Binding of nanobody variants to a STAS domain-containing protein

The target is a STAS domain-containing protein from Neisseriaceae, with the sequence: MQSEIRDNIVYVAGEVSVQTVNQAALAQFTQQCRQPEIHAVDLSQITRADSACLSLLLTALRQKAQGSLKIHNLPASVRDLAQLYEIEEWITA

The starting nanobody, numbered sequentially along its chain, is: QLQLVESGGGLVQAGGSMRLSCAASRNIGEYLNGWHRQAPGKQRELVAKILLYFTKYADSVKGRFTISRDNTKNTVYLQMNSLKVEDTAVYYCAALDVITLEEYWGQGTQVTVSS

Computed backbone of the complex, before any changes:
């Protein structure tokens, strides 16, 4: 898992899974999302995602005021999990 | 490993109010928390759920019930107002770990609404 800021968007790349979302990766992503100019996270460069990606997104949402962060290009596997628990509307709003 | 214990159920008259509590054995602030109920002869149904600042309610309880969470006490609440006889059920607290996808359930508390 890699995350970087480009044009005031946090881009997440690579595998985002229980094996790759370690403490260092999560800390870096959290710091990036806290920056006041950040209002979006883009997931278009993720190659594989599981339930750890849901946890990552909830961490991002916790850093920002409600409605101030958009999630772009949600992976299909994560969308399916969010639909299963009927929380998709909260993540994609 | 996570234990959930419901309390606050009992007998109440229609039109009355009641608050259910769900005490967790450890921090559940990052879990998807919910209240479910099962009336006699019916399937268990979702009543309310909460994640971060998001809440959702069953249509049958909107405007009457409020779910809330106190992370300092590891407790989830269900405030039930304007109770109806059809609200009679066993109420269960649930928590879902969004990483492991493990579900945890309490033992249930009986709510009986009399006319």

All structures, and all judgments of whether a change helps or harms binding, are computed rather than measured.

With E30D, Y53R and K56Y, the predicted affinity of the binder falls sharply. In the starting nanobody, Glu30 forms a salt bridge with target Arg62, Tyr53 rests against target Gln66, and Lys56 pairs with target Glu89 beside Trp90. The variant cannot be placed reliably, so its contacts offer no explanation.

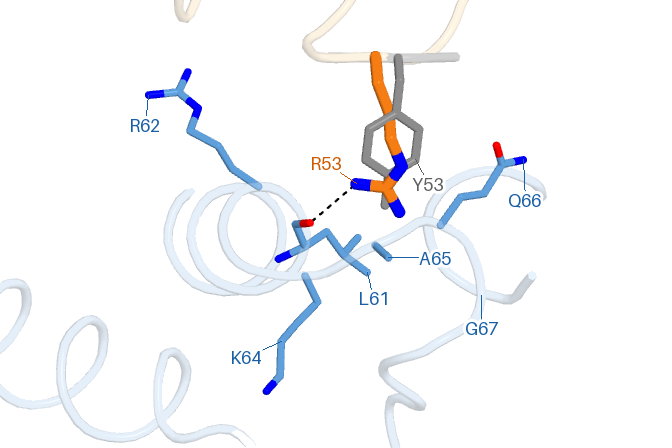
Y53R near target Arg62, Lys64 and Gln66, with the old side chain gray, the new one orange and target residues blue. The close-ups each come from a single predicted structure, whose polar contacts are dashed; the text follows the consensus of the predictions, so the two can differ.

Predicted binding after E30T, F54H and L101V is greatly reduced, and no dependable pose emerges. The substitutions remove the charge facing target Arg62, put a more polar ring by target Trp90 and shorten the side chain reaching target Ser51 and Tyr85. Any of these could contribute.

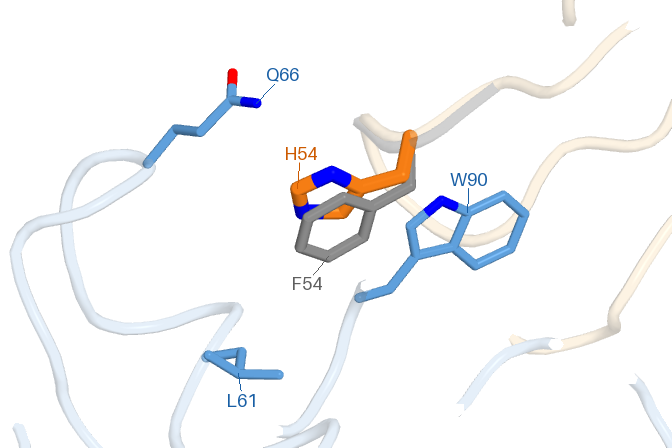
F54H laid onto the earlier pose, with target Leu61, Gln66 and Trp90.

Modelling places L51F, Y53D and I99V below the starting design. Binder Phe51 keeps the leucine's contacts with target Leu58 and Trp90 but loses Ile87. Binder Asp53 gives up target Gln66, Val99 only grazes target Ser55, and Leu52 leaves target Leu58. Thinner packing is a plausible cause.

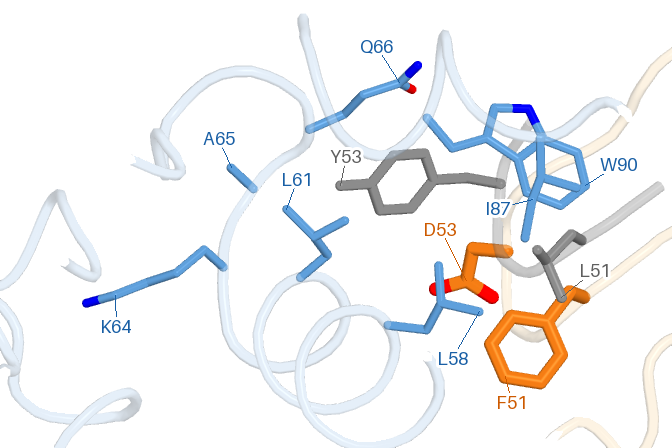
L51F and Y53D with target Leu58, Gln66, Ile87 and Trp90.

The F54Y, L96K and L101H variant is predicted to be strongly detrimental. Both original leucines lie against target Tyr85, and charged or polar replacements probably suit that ring poorly, although the new arrangement is too uncertain to inspect.

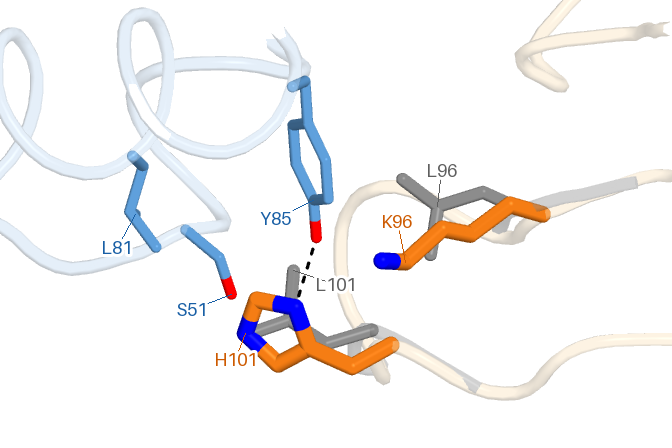
L101H and L96K with target Ser51, Leu81 and Tyr85.

What L51P, L52D and L96T do to predicted binding is reduce it severely, leaving no credible pose. The three leucines together covered target Leu58, Arg62, Tyr85, Ile87 and Trp90. Their replacements offer less hydrophobic surface, and proline may also distort the binder's CDR2 loop.

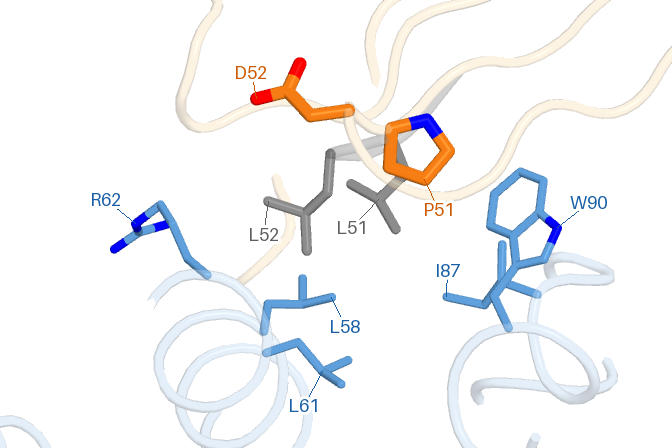
L51P and L52D laid onto the earlier pose, with target Leu58, Arg62 and Trp90.

With Y53S, F54L and K56R, expected affinity drops far below that of the starting design, which remains the best design so far. Binder Tyr53 touched target Gln66, while Phe54 and Lys56 both met target Trp90. Losing two aromatic rings may matter, but the variant's placement is unresolved.

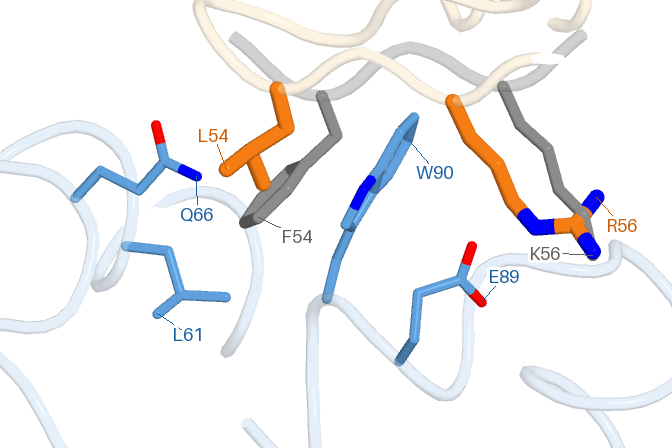
K56R and F54L with target Leu61, Gln66, Glu89 and Trp90.

Predicted binding after L52F, Y53R and V98F is improved, and all three are carried forward. Binder Phe52 retains the leucine's contacts with target Leu58 and Arg62. Arg53 trades packing against target Gln66 for hydrogen bonds to the backbone of target Leu61 and Lys64, near a helix end where carbonyls can accept arginine's donors. Where Val98 reached only target Leu58, Phe98 also meets target Leu54, Ser55, Tyr85 and Ile87, and takes over from binder Ile99 a backbone hydrogen bond to target Ser51. Binder Thr55 gains a backbone hydrogen bond to target Trp90. Both fuller packing and the new bonds may help.

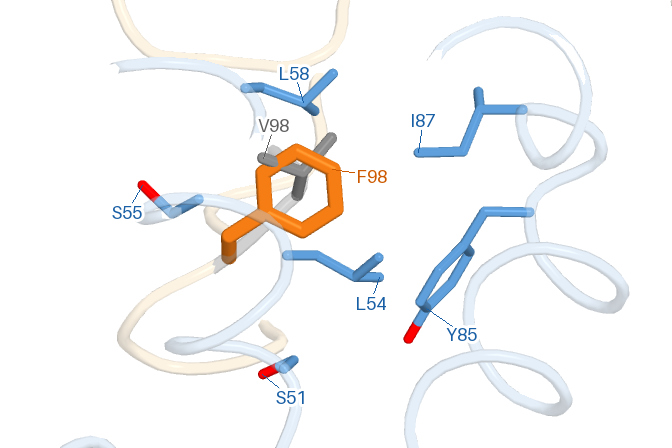
V98F with target Leu54, Ser55, Leu58, Tyr85 and Ile87.

Computation puts L32W and K56Y far below the best design so far. Binder Leu32 sat against target Ile87 and Trp90, and Lys56 paired with target Glu89. Tryptophan may be too bulky for the leucine's space, though there is no trustworthy structure to confirm this.

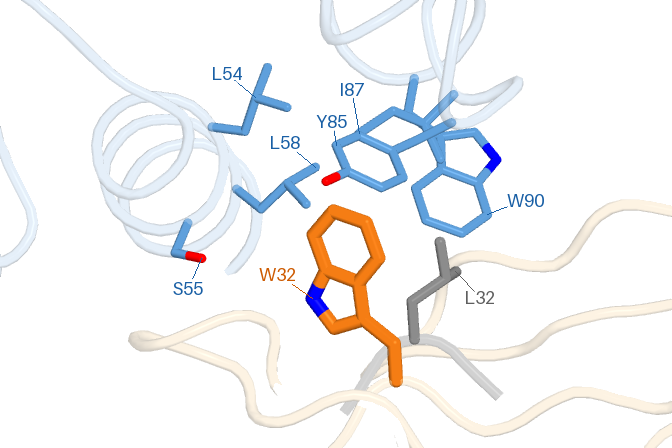
L32W with target Leu58, Tyr85, Ile87 and Trp90.

For R53N and F54Y, the computed verdict is detrimental. The shorter Asn53 loses the arginine's hydrogen bonds to the target backbone and only brushes target Lys64 and Gln66. Binder Tyr54 keeps target Leu61 and Trp90 but exchanges Leu58 for Gln66. Either change could account for the decline.

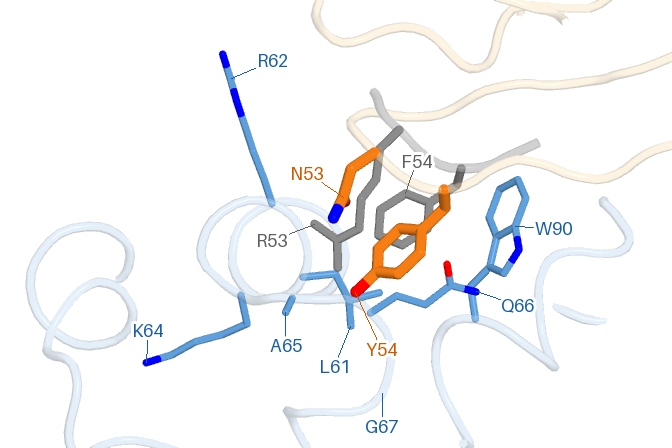
F54Y and R53N with target Leu61, Lys64, Gln66 and Trp90.

The effect of N33V and I99G on predicted binding is to improve it, and both are kept. Binder position 33 has no persistent target contact before or after, and Gly99 nearly abandons the isoleucine's contact with target Val18. Binder Leu101 regains target Tyr85, while Phe98 loses target Leu58. These contacts do not readily explain the gain.

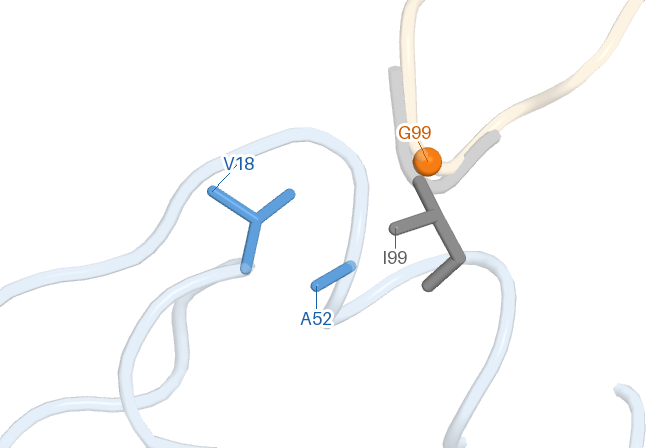
I99G with target Val18 and Ala52.

With F52M and F54Y, modelled affinity falls. Binder Met52 adds target Leu61 to the phenylalanine's contacts, but Tyr54 leaves target Leu58 and Leu61 for Gln66, keeping Trp90. Hydrogen bonds from binder Arg53 to the backbone of target Arg62 and from binder Thr55 to target Trp90 also disappear. The added hydroxyl may draw the ring toward more polar surroundings.

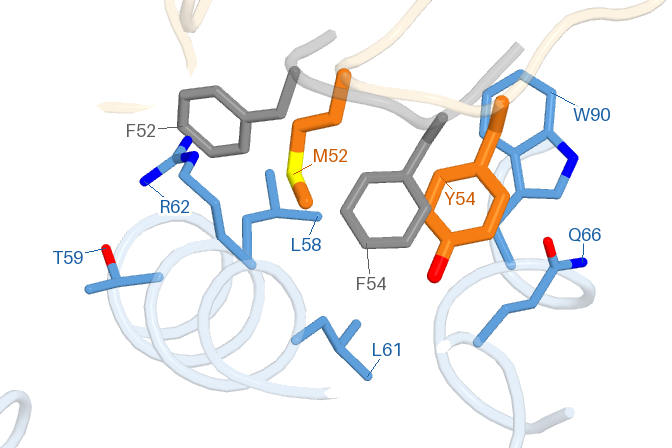
F54Y and F52M with target Leu58, Leu61, Arg62, Gln66 and Trp90.

Binding after L32I, F54Y and T55V is predicted to be reduced. Binder Ile32 preserves the contacts with target Ile87 and Trp90, while Tyr54 again exchanges target Leu58 for Gln66. Val55 lacks the threonine's backbone hydrogen bond to target Trp90, and binder Arg53 loses its bond to target Leu61, suggesting that CDR2 sits less well.

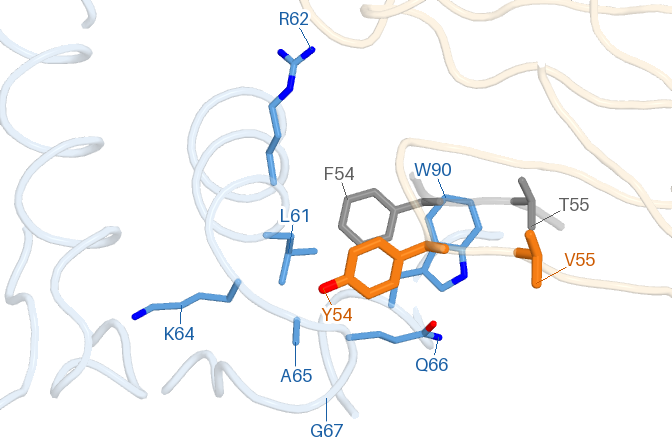
F54Y and T55V with target Leu61, Gln66 and Trp90.

The prediction for K49R, L51Y and L96Q places them below the best design so far. Each keeps its target partners: the Tyr85 backbone and Trp90 for Arg49, Leu58 and Trp90 for Tyr51, and Tyr85 for Gln96. However, binder Phe52 loses target Leu58 and binder Leu101 loses target Tyr85. Burying polar groups on this hydrophobic surface may also be costly.

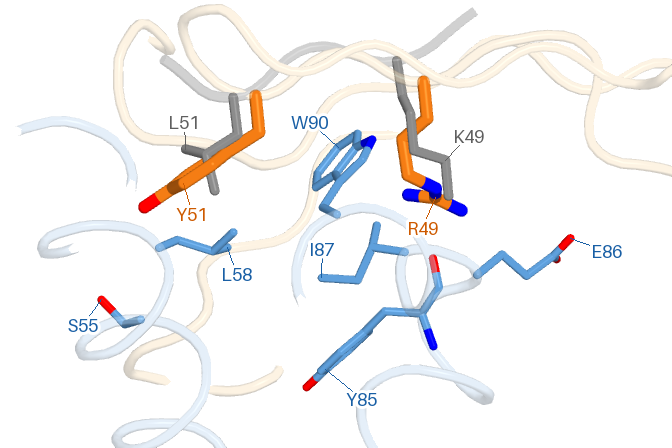
K49R and L51Y with target Leu58, Tyr85 and Trp90.

The F52I and T55I variant is computed to be detrimental. Binder Ile52 holds target Arg62 but moves from Leu58 to Leu61, and Ile55 loses the backbone hydrogen bond to target Trp90. Because that bond uses the binder's main chain, its loss suggests a displaced loop, as do contacts lost by binder Arg53 and Phe54.

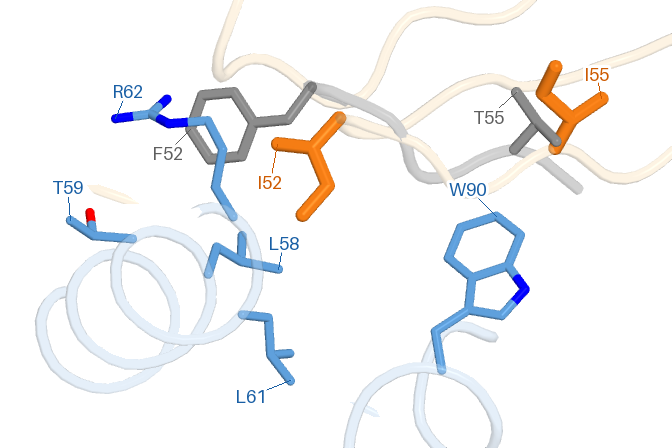
F52I and T55I with target Leu58, Leu61, Arg62 and Trp90.

What F54M, K56S and L101E do to expected binding is weaken it. Binder Met54 retains target Trp90 but loses Leu58 and Leu61. Ser56 replaces the salt bridge to target Glu89 with a hydrogen bond, and Glu101 hydrogen-bonds to target Ser51 but leaves Tyr85. The new bonds apparently do not repay the lost contacts.

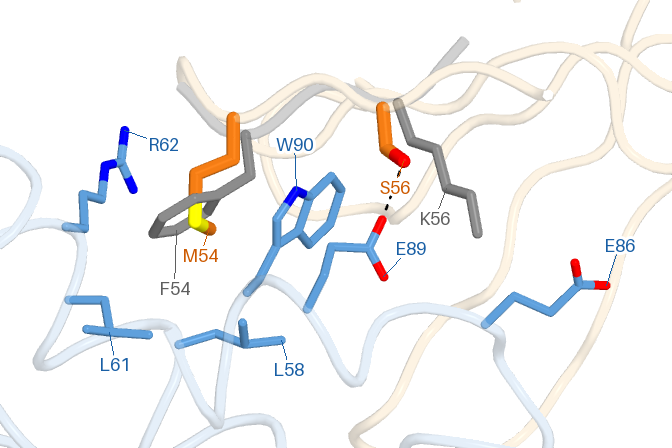
F54M and K56S with target Leu58, Leu61, Glu89 and Trp90.

With E30D, K56Y and E103K, predicted affinity rises, and all three are retained. Binder Asp30 preserves the salt bridge with target Arg62, and Lys103 forms one with target Glu86, whereas Glu103 had no stable partner. Tyr56 gives up the salt bridge to target Glu89 but lies against that residue and Trp90. The pose shifts, and binder Lys49 now pairs with target Glu89 and moves its hydrogen bond from the backbone of target Tyr85 to that of Glu86. Better charge matching is a likely contributor, though no substitution is tested alone.

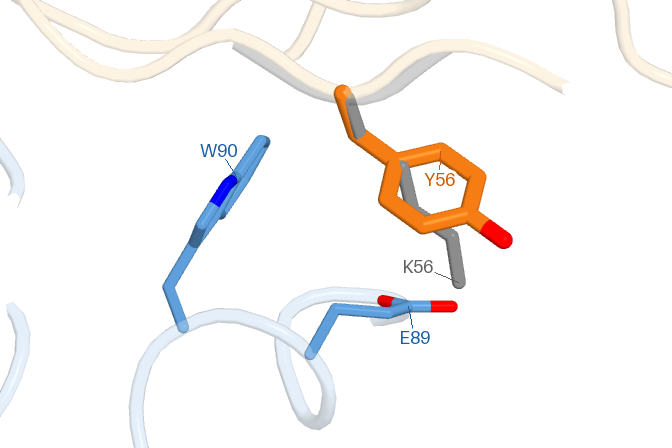
K56Y with target Glu89 and Trp90, the old binder laid onto the new pose.

This design is the best overall and is predicted to bind far better than the start. It carries E30D, N33V, L52F, Y53R, K56Y, V98F, I99G and E103K: QLQLVESGGGLVQAGGSMRLSCAASRNIGDYLVGWHRQAPGKQRELVAKILFRFTYYADSVKGRFTISRDNTKNTVYLQMNSLKVEDTAVYYCAALDFGTLEKYWGQGTQVTVSS

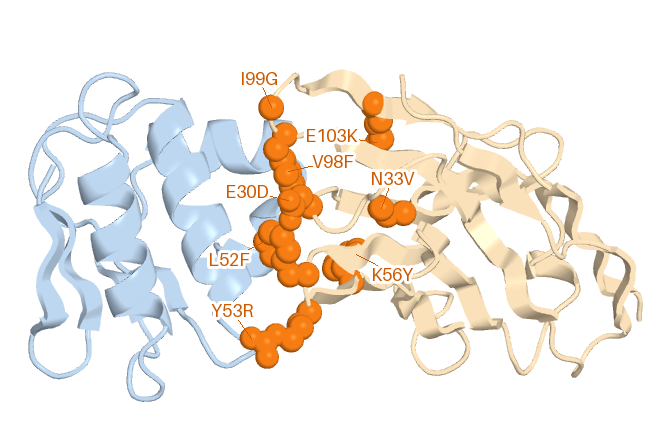
The whole final complex, with the target pale blue, the binder pale orange and side chains that differ from the start as orange spheres.

The predictions favor a hydrophobic core over target Leu58, Leu61, Tyr85, Ile87 and Trp90, supplied by binder phenylalanines at 52, 54 and 98 and leucines at 32, 51, 96 and 101. Around it they favor an acid at binder position 30 for target Arg62, lysines at 49 and 103 for target Glu89 and Glu86, and Arg53 for the target backbone near Lys64. Binder Thr55 adds hydrogen bonds to target Gln66 and Trp90, and Tyr56 covers target Glu89 and Trp90.

The predictions disfavor polar or charged replacements for the core leucines, larger rings at binder positions 32 and 51, valine or isoleucine at 55, and every replacement tried for Phe54, even tyrosine. These preferences are inferred from grouped substitutions, and context matters: E30D, Y53R and K56Y together sharply lower predicted binding in the starting nanobody, yet all three belong to the best design.